# Tuning a minibinder against a DUF7716 protein

The starting design is an 87-residue minibinder that rests three β-strands and nearby loops against a DUF7716 domain-containing protein from Sorangium cellulosum. Every structure and binding effect described here is a computational prediction, not a measurement.

Target sequence: MAKLLDLITNIDQLDREDVICAKPEWHPDSEARVFRLTEDCRVPDEATSLGYKYFLEVDIIRQVLEEFRSRPDASINEKCERIIHYATYDA

Starting design: QQEVEAEVLEEFIEAGVRKFRLSVDGEEFIATRLNGKLVFQRRTDENGDIVRRVPADLETDDTVTFTYKNKNGKTITVTIPKSDLER

The two are predicted to dock like this:
């Protein structure tokens, strides 16, 4: 099973048109999966039925990660926690 | 390629974050800032099920622009004067 941390680590390999959904409560080891939004831009029922909740678009995660260009020594866990914080409080 | 202007419906604060509610081509968006750059969120229903967040494509001194695909797959380009977002 994929973890949220693993998907974020490999974010450059994901399709910008996709969304990440993750099982709450959100933390770096949360079970997470990539989904394509439906044509009317909703999370597919498949994700919801499996207990996944909408987390963030791939494109948005990449934008959050841009803040770390000035901090090249930041760990992947720090990046992941920042993304989770954005999804939880600022989104 | 279609260009549309946004109408600012409301400015509000939610959990300490300043947000703008926009009308764009009959759809509602929420604009907020992420690390100084605008991000736009579209909601598709009143239950809070989202659906799309897009970062701004271009921000100049006077305007911000983003693009999205509507439910028909058509690319819509939205340009907003920054003065509309500075209340």
């Amino acid at each position: 099973m994929a973890k949220l941390l693993d998907l974020i680590t490999n974010i450059d390999q994901l399709d910008r048109e996709d969304v990440i959904c993750a099982k709450p409560e959100w933390h770096p080891d949360s079970e997470a999966r990539v989904f394509r939004l439906t044509e009317d831009c909703r999370v597919p029922d498949e994700a919801t039925s499996l207990g996944y909740k909408y987390f963030l678009e791939v494109d948005i995660i990449r934008q959050v990660l841009e803040e770390f260009r000035s901090r090249p020594d930041a760990s992947i866990n720090e990046k992941c926690e920042r993304i989770i914080h954005y999804a939880t409080y600022d989104a | 390629q279609q260009e549309v202007e946004a109408e600012v419906l409301e400015e509000f604060i939610e959990a300490g974050v300043r947000k703008f509610r926009l009308s764009v081509d009959g759809e509602e968006f929420i604009a907020t800032r992420l690390n100084g750059k605008l991000v736009f969120q579209r909601r598709t229903d009143e239950n809070g099920d989202i659906v799309r967040r897009v970062p701004a494509d271009l921000e100049t001194d006077d305007t911000v622009t983003f693009t999205y695909k509507n439910k028909n797959g058509k690319t819509i380009t939205v340009t907003i004067p920054k003065s509309d977002l500075e209340r």

Binder Leu34 lies against the helical target residues Gln63, Val64 and Tyr86. Nearby, binder Asn35, Lys37 and Val39 meet target Glu67, Gln63 and Ile60, respectively. In a loop, binder Ile50 touches target Tyr54 and binder Val51 touches target Cys41. On strand 5, binder Arg53 hydrogen-bonds to target Tyr54, leans on target Ile60, and engages target Glu57 through a salt bridge and a backbone hydrogen bond. Binder Pro55 sits against target Asp59 and Ile60.

Each trial mutates the best design so far and is compared with it. Residues belong to the binder unless marked as the target's.

## 1. Arg52→Trp

There is reason to expect that Arg52→Trp makes binding neither stronger nor weaker. This loop arginine only grazes target Glu17, Leu37 and Glu57, whereas tryptophan settles against target Leu37 and Cys41. The added nonpolar contact brings no clear benefit, so arginine stays.

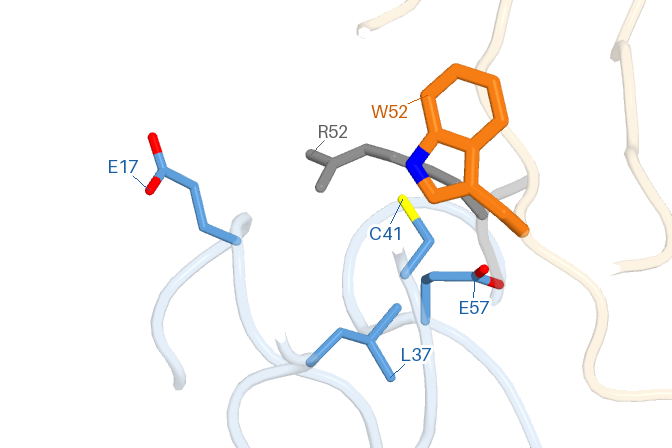
Arg52→Trp, with the old side chain in gray, the new one in orange, and target Glu17, Leu37, Cys41 and Glu57 in blue. Throughout, dashed lines are the polar contacts of just the one model drawn; the text goes by what most predictions agree on, which may be fewer bonds.

## 2. Arg53→Ala

For binding to the target, Arg53→Ala is predicted to be highly detrimental. A methyl group cannot reproduce arginine's side-chain bonds to target Tyr54 and Glu57, and the variant cannot be placed reliably on the target.

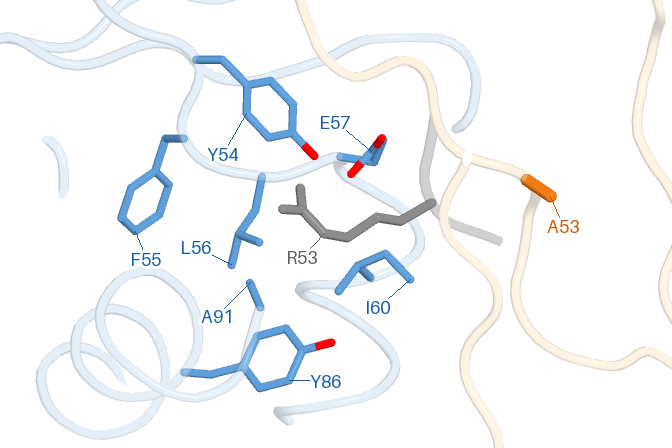
Arg53→Ala, laid onto the earlier design's pose, near target Tyr54, Glu57 and Ile60.

## 3. Arg53→Ser

Carrying Arg53→Ser, the binder is severely impaired in predicted binding. Again no dependable complex emerges. Serine can hydrogen-bond, but probably lacks the reach and charge to link target Tyr54 and Glu57.

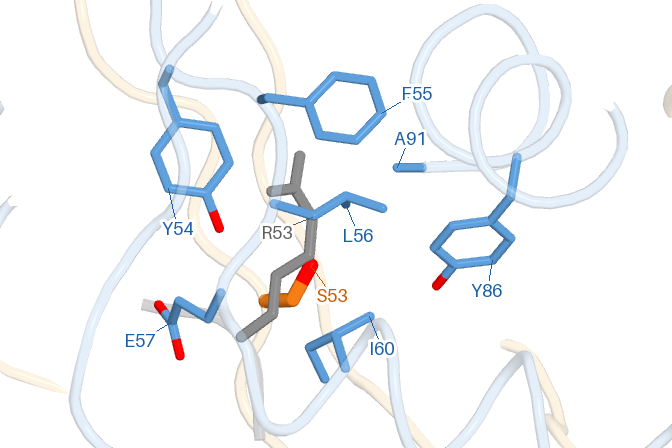
Arg53→Ser near target Tyr54, Glu57 and Ile60.

## 4. Val39→Ser

Modelled binding with Val39→Ser worsens sharply. Valine on strand 4 gives target Ile60 a hydrophobic partner. With a small polar residue there, the binder's placement becomes uncertain, suggesting that this contact helps seat it.

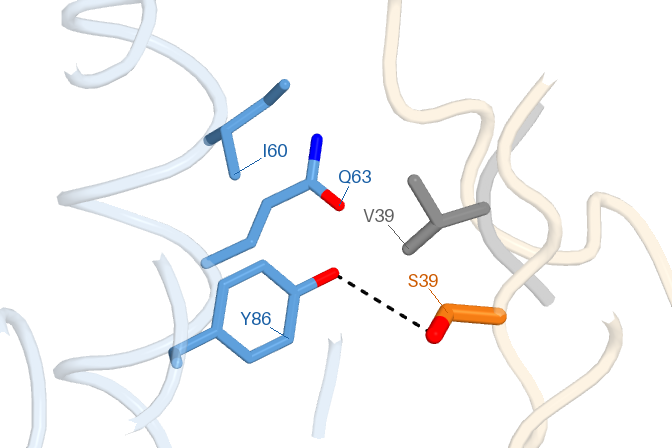
Val39→Ser near target Ile60, Gln63 and Tyr86.

## 5. Arg53→Tyr

Against the target, the Arg53→Tyr form is predicted to perform far worse than the best design so far. Tyrosine offers bulk but no positive charge for target Glu57, and no convincing binding arrangement appears. The starting design remains the best so far.

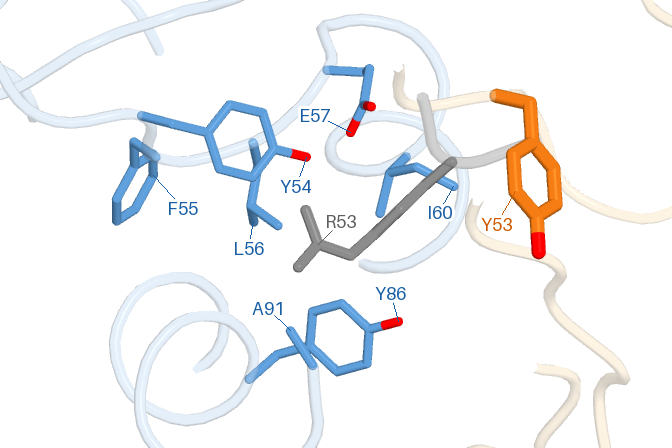
Arg53→Tyr, laid onto the earlier design's pose, near target Tyr54, Glu57 and Ile60.

## 6. Gln41→Lys

With Gln41→Lys, predicted binding goes up greatly. Glutamine on strand 4 only brushes target Ala91, while lysine forms a salt bridge with target Asp90. Elsewhere, backbone hydrogen bonds join Asp49 to target Val43 and Val51 to target Cys41. Val51 also meets target Leu37, while Ile50 leaves target Tyr54. The new charge pair may anchor the binder so that its loop pairs better with the target's. Lys41 is carried forward.

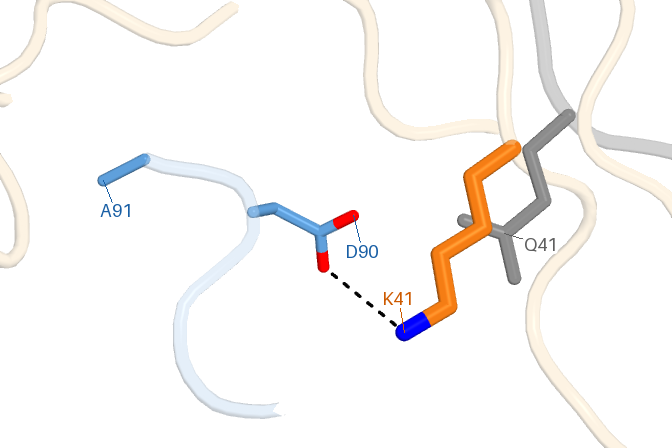
Gln41→Lys near target Asp90 and Ala91.

## 7. Val17→Thr

There is reason to expect that Val17→Thr leaves binding about as strong as before. Threonine resembles valine in shape and preserves strand 2's contact with target Ala91. Val51 slips off target Leu37 at no apparent cost. Valine stays.

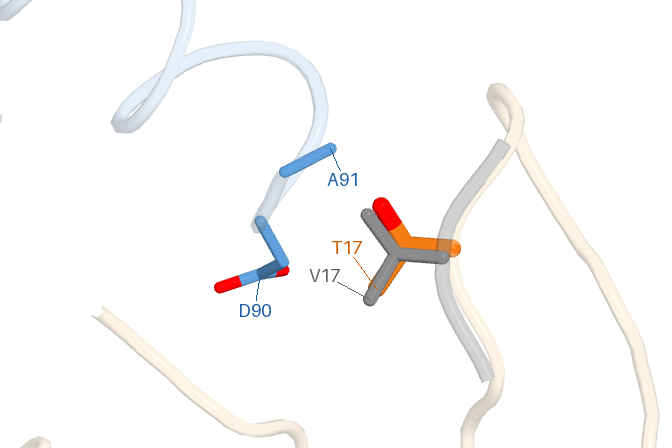
Val17→Thr near target Asp90 and Ala91.

## 8. Arg53→Tyr

For binding in the Lys41 design, Arg53→Tyr is predicted to be highly detrimental. In this design, arginine lies along target Leu56 and Ile60 and forms its salt bridge with target Asp90. It also hydrogen-bonds to target Tyr54, Glu57 and the backbone of Ala87.

Tyrosine makes no lasting contact. Lys19 also loses a hydrogen bond to the backbone of target Tyr89, and Asp49 a salt bridge to target Arg42. Gains elsewhere, including Glu46 pairing with target Arg42, do not compensate.

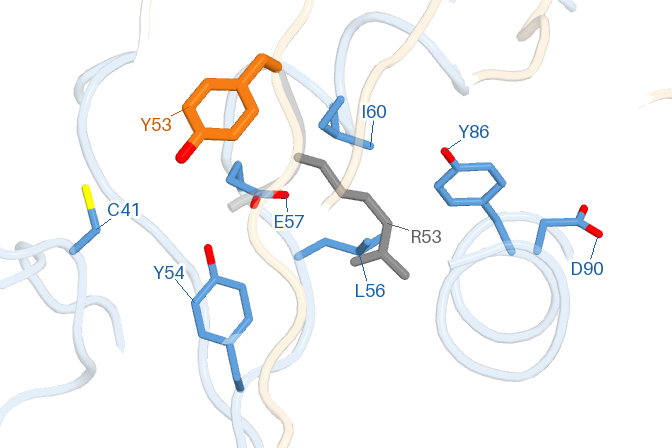
Arg53→Tyr near target Tyr54, Leu56, Ile60 and Asp90.

## 9. Arg53→Ile

Carrying Arg53→Ile, the binder is greatly impaired in computed binding. The position keeps only its backbone hydrogen bond to target Glu57, and the loop loses its backbone pairing with target Cys41 and Val43. Arginine's side chain seems to support the neighboring loop as well.

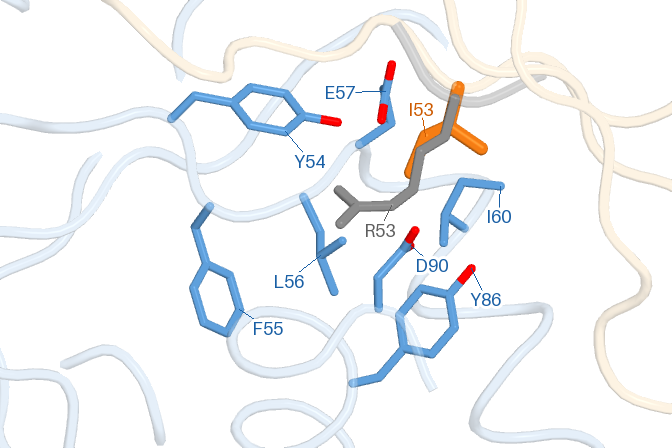
Arg53→Ile near target Tyr54, Glu57, Ile60 and Asp90.

## 10. Asn35→Trp

Predicted binding with Asn35→Trp worsens. Either residue at this loop position touches target Glu67, but only asparagine hydrogen-bonds to the backbone of target Gln63. A large ring appears to be a poor trade for a well-placed amide, and Asn35 stays.

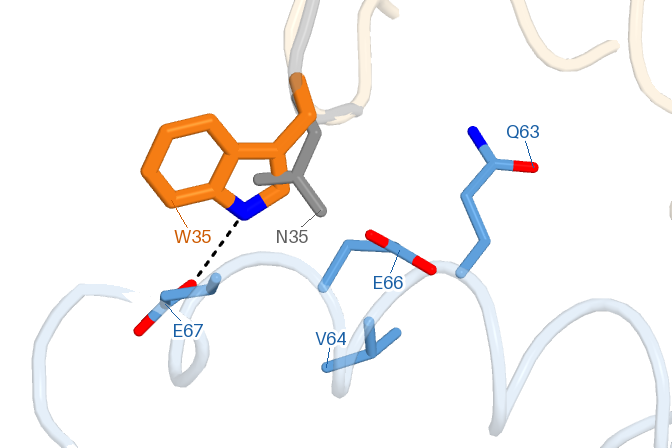
Asn35→Trp near target Gln63, Val64, Glu66 and Glu67.

## 11. Arg53→Asn

Against the target, the Arg53→Asn form is expected to perform far worse than the best design so far. Asparagine hydrogen-bonds to target Tyr54 and Glu57 and touches target Ile60, but misses target Ala87 and Asp90. Local hydrogen bonds apparently cannot replace arginine's length and charge.

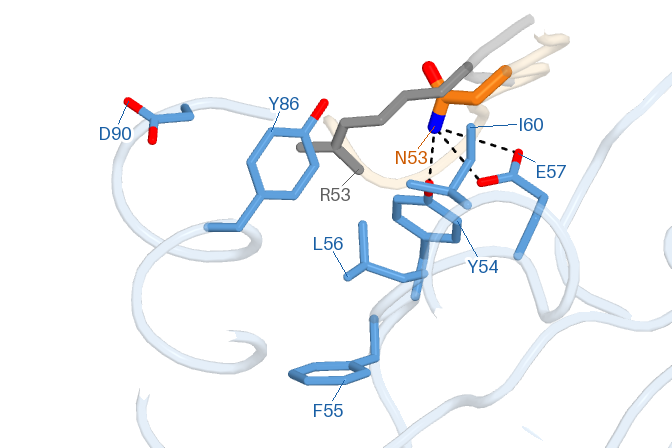
Arg53→Asn near target Tyr54, Glu57, Ile60 and Asp90.

## 12. Leu34→Thr

With Leu34→Thr, modelled binding goes down steeply. Leucine on strand 3 covers target Gln63, Val64 and Tyr86, and its backbone hydrogen-bonds to that glutamine. Threonine keeps only target Tyr86 among these, turning toward target Ala91 and the backbone of target Asp90. Asp49 also parts from target Arg42 and Val43. The shorter, more polar side chain probably lets the binder shift, and it is not adopted.

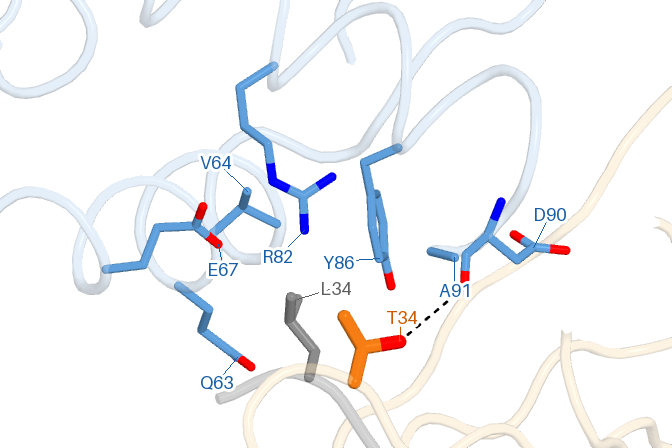
Leu34→Thr near target Gln63, Val64, Tyr86, Asp90 and Ala91.

## 13. Ala6→Val

There is reason to expect that Ala6→Val neither strengthens nor weakens binding. Neither residue at this loop position engages the target consistently, so the extra carbons presumably have little to act on. Alanine stays.

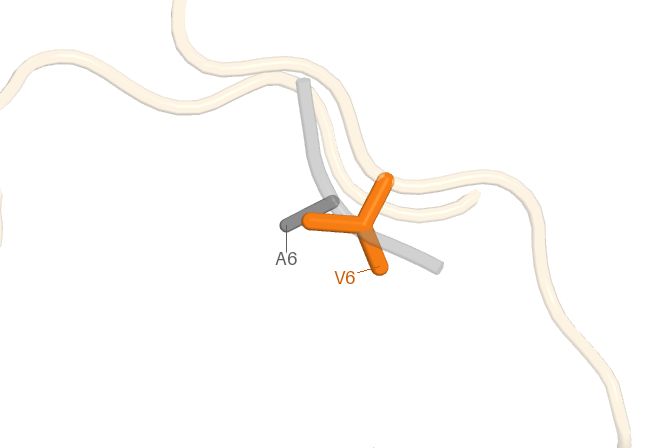
Ala6→Val, with no target residue close enough to draw.

## 14. Arg53→Leu

For predicted binding, Arg53→Leu is highly detrimental. Leucine retains only the contact with target Ile60, and the loop again loses its backbone bonds to target Cys41 and Val43. Imitating only the hydrocarbon part of arginine appears insufficient, so Arg53 remains.

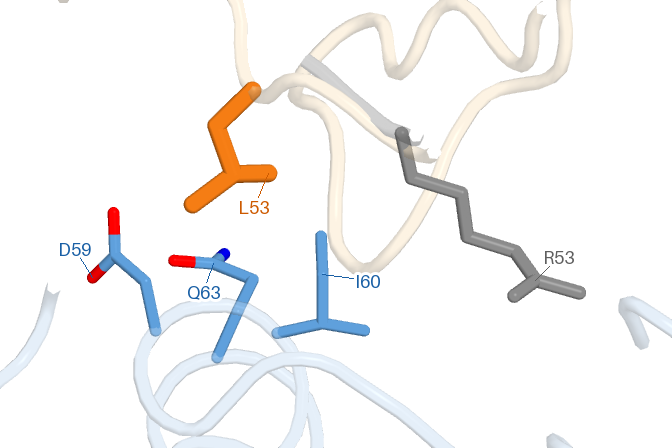
Arg53→Leu, with the old binder laid onto the new pose, near target Asp59, Ile60 and Gln63.

## 15. Pro55→Leu

Carrying Pro55→Leu, the binder is improved in predicted binding. In the Lys41 design, proline merely skims target Asp59, Ile60 and Gln63. Leucine extends from strand 5 to rest against all three. Asn35 also gains hydrogen bonds to target Gln63, Val64 and Glu67, suggesting a snugger fit along this target helix. Leu55 is carried forward alongside Lys41.

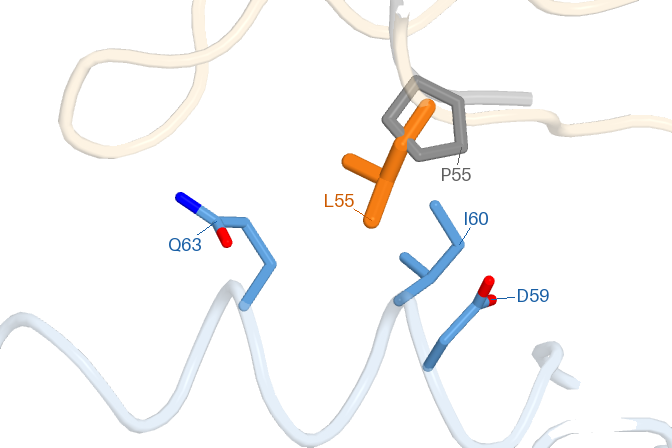
Pro55→Leu near target Asp59, Ile60 and Gln63.

## 16. Val54→Pro

Computed binding with Val54→Pro worsens greatly. Valine's own contact, with target Ile60, is marginal, and proline has no persistent one. However, Arg53 loses touch with target Leu56, and Val51 with target Tyr54. Proline restricts the backbone and lacks an amide hydrogen, so it may distort strand 5 and misplace its neighbors. Valine stays.

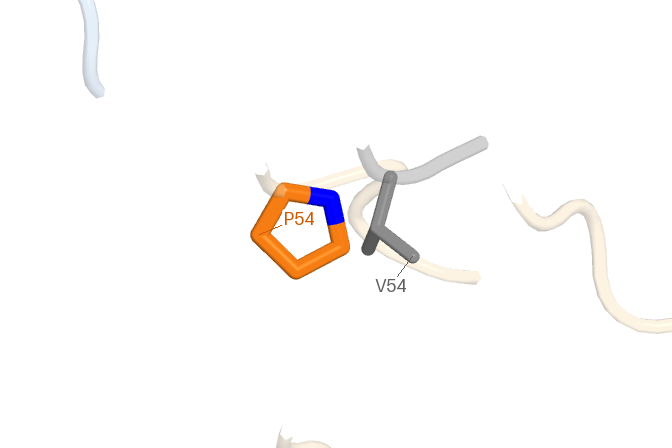
Val54→Pro, with no target residue close enough to draw.

## 17. Leu34→Phe

Against the target, the Leu34→Phe form is predicted to perform far worse than the best design so far. The ring keeps leucine's partners and adds target Arg82, but the backbones of residues 34 and 35 lose their hydrogen bonds to target Gln63. Val17 and Lys19 also release target Ala91 and Tyr89, respectively. The extra bulk may push the binder out of position.

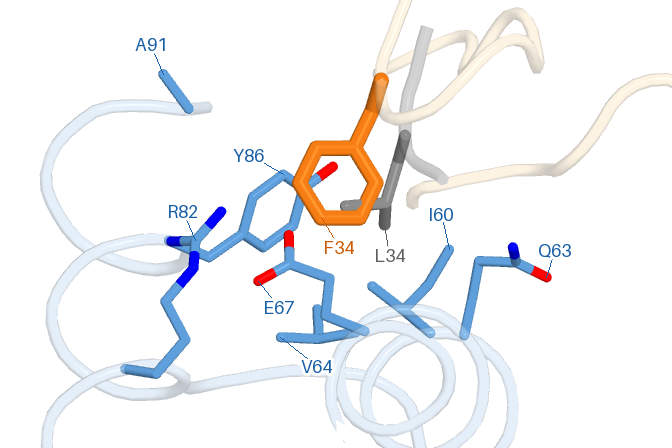
Leu34→Phe near target Gln63, Val64, Arg82 and Tyr86.

## 18. Lys69→Arg

With Lys69→Arg, predicted binding stays about the same. Both long, positive side chains reach from strand 7 to target Cys41, and arginine finds no additional partner. Lysine stays.

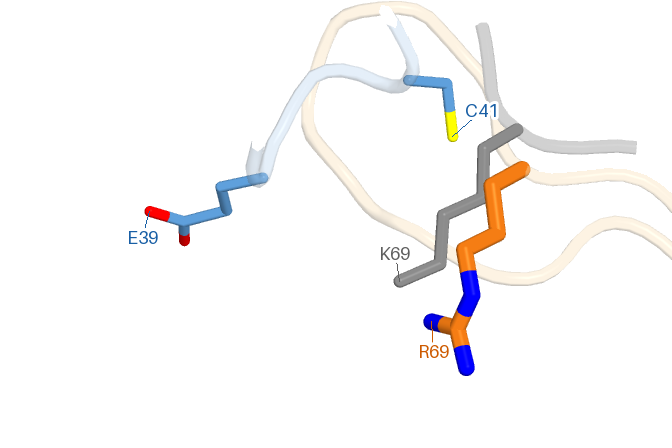
Lys69→Arg near target Glu39 and Cys41.

## 19. Leu34→Met

There is reason to expect that Leu34→Met makes binding weaker. Methionine still covers target Gln63, Val64 and Tyr86. Yet residues 34 and 35 lose their backbone hydrogen bonds to target Gln63, and Asn35 its hydrogen bond to target Glu67. Being hydrophobic and close to leucine in size may explain a milder penalty than those for threonine and phenylalanine. Leucine stays.

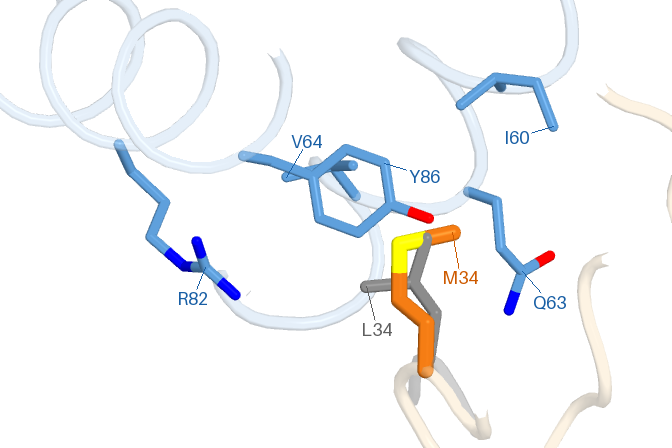
Leu34→Met near target Gln63, Val64 and Tyr86.

## The resulting design

The best design overall carries Gln41→Lys + Pro55→Leu. It is predicted to bind far better than the starting design, and its interface is modelled with confidence.

Final sequence: QQEVEAEVLEEFIEAGVRKFRLSVDGEEFIATRLNGKLVFKRRTDENGDIVRRVLADLETDDTVTFTYKNKNGKTITVTIPKSDLER

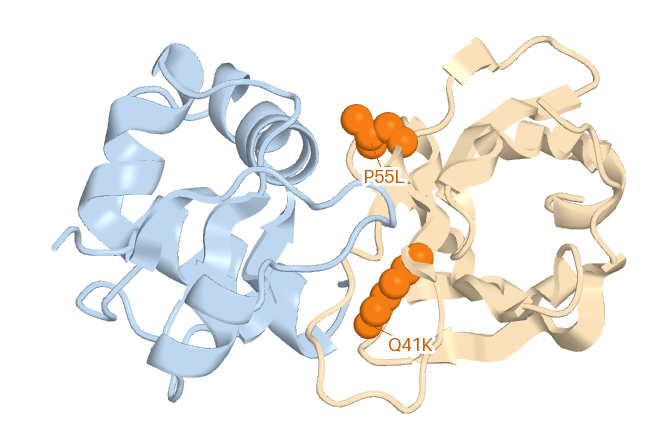
The final complex, with the target in pale blue, the binder in pale orange, and Gln41→Lys + Pro55→Leu as orange spheres.

## What this target wants from a binder

The predictions favor positive charge near target Asp90, supplied by Lys41 and Arg53. Arginine seems to suit position 53 because it combines charge, reach, hydrogen bonding and a nonpolar stem. Every small, polar, aliphatic or aromatic replacement tried there fares far worse.

Along the target helix spanning Asp59 to Glu67, they favor well-fitted aliphatic side chains: Val39 and Leu55 around target Ile60, and Leu34 against target Gln63 and Val64, with target Tyr86 alongside. Asn35 adds hydrogen bonds to the same helix. Shape appears to matter at position 34, where every substitute costs hydrogen bonds to target Gln63.

The predictions argue against serine at 39, aromatic bulk at 34 or 35, and proline at 54. The mutations tried at 6, 17, 52 and 69 make little difference. Overall, they favor a binder that pairs with target Asp90 and fits closely against the helix while keeping its backbone hydrogen bonds intact.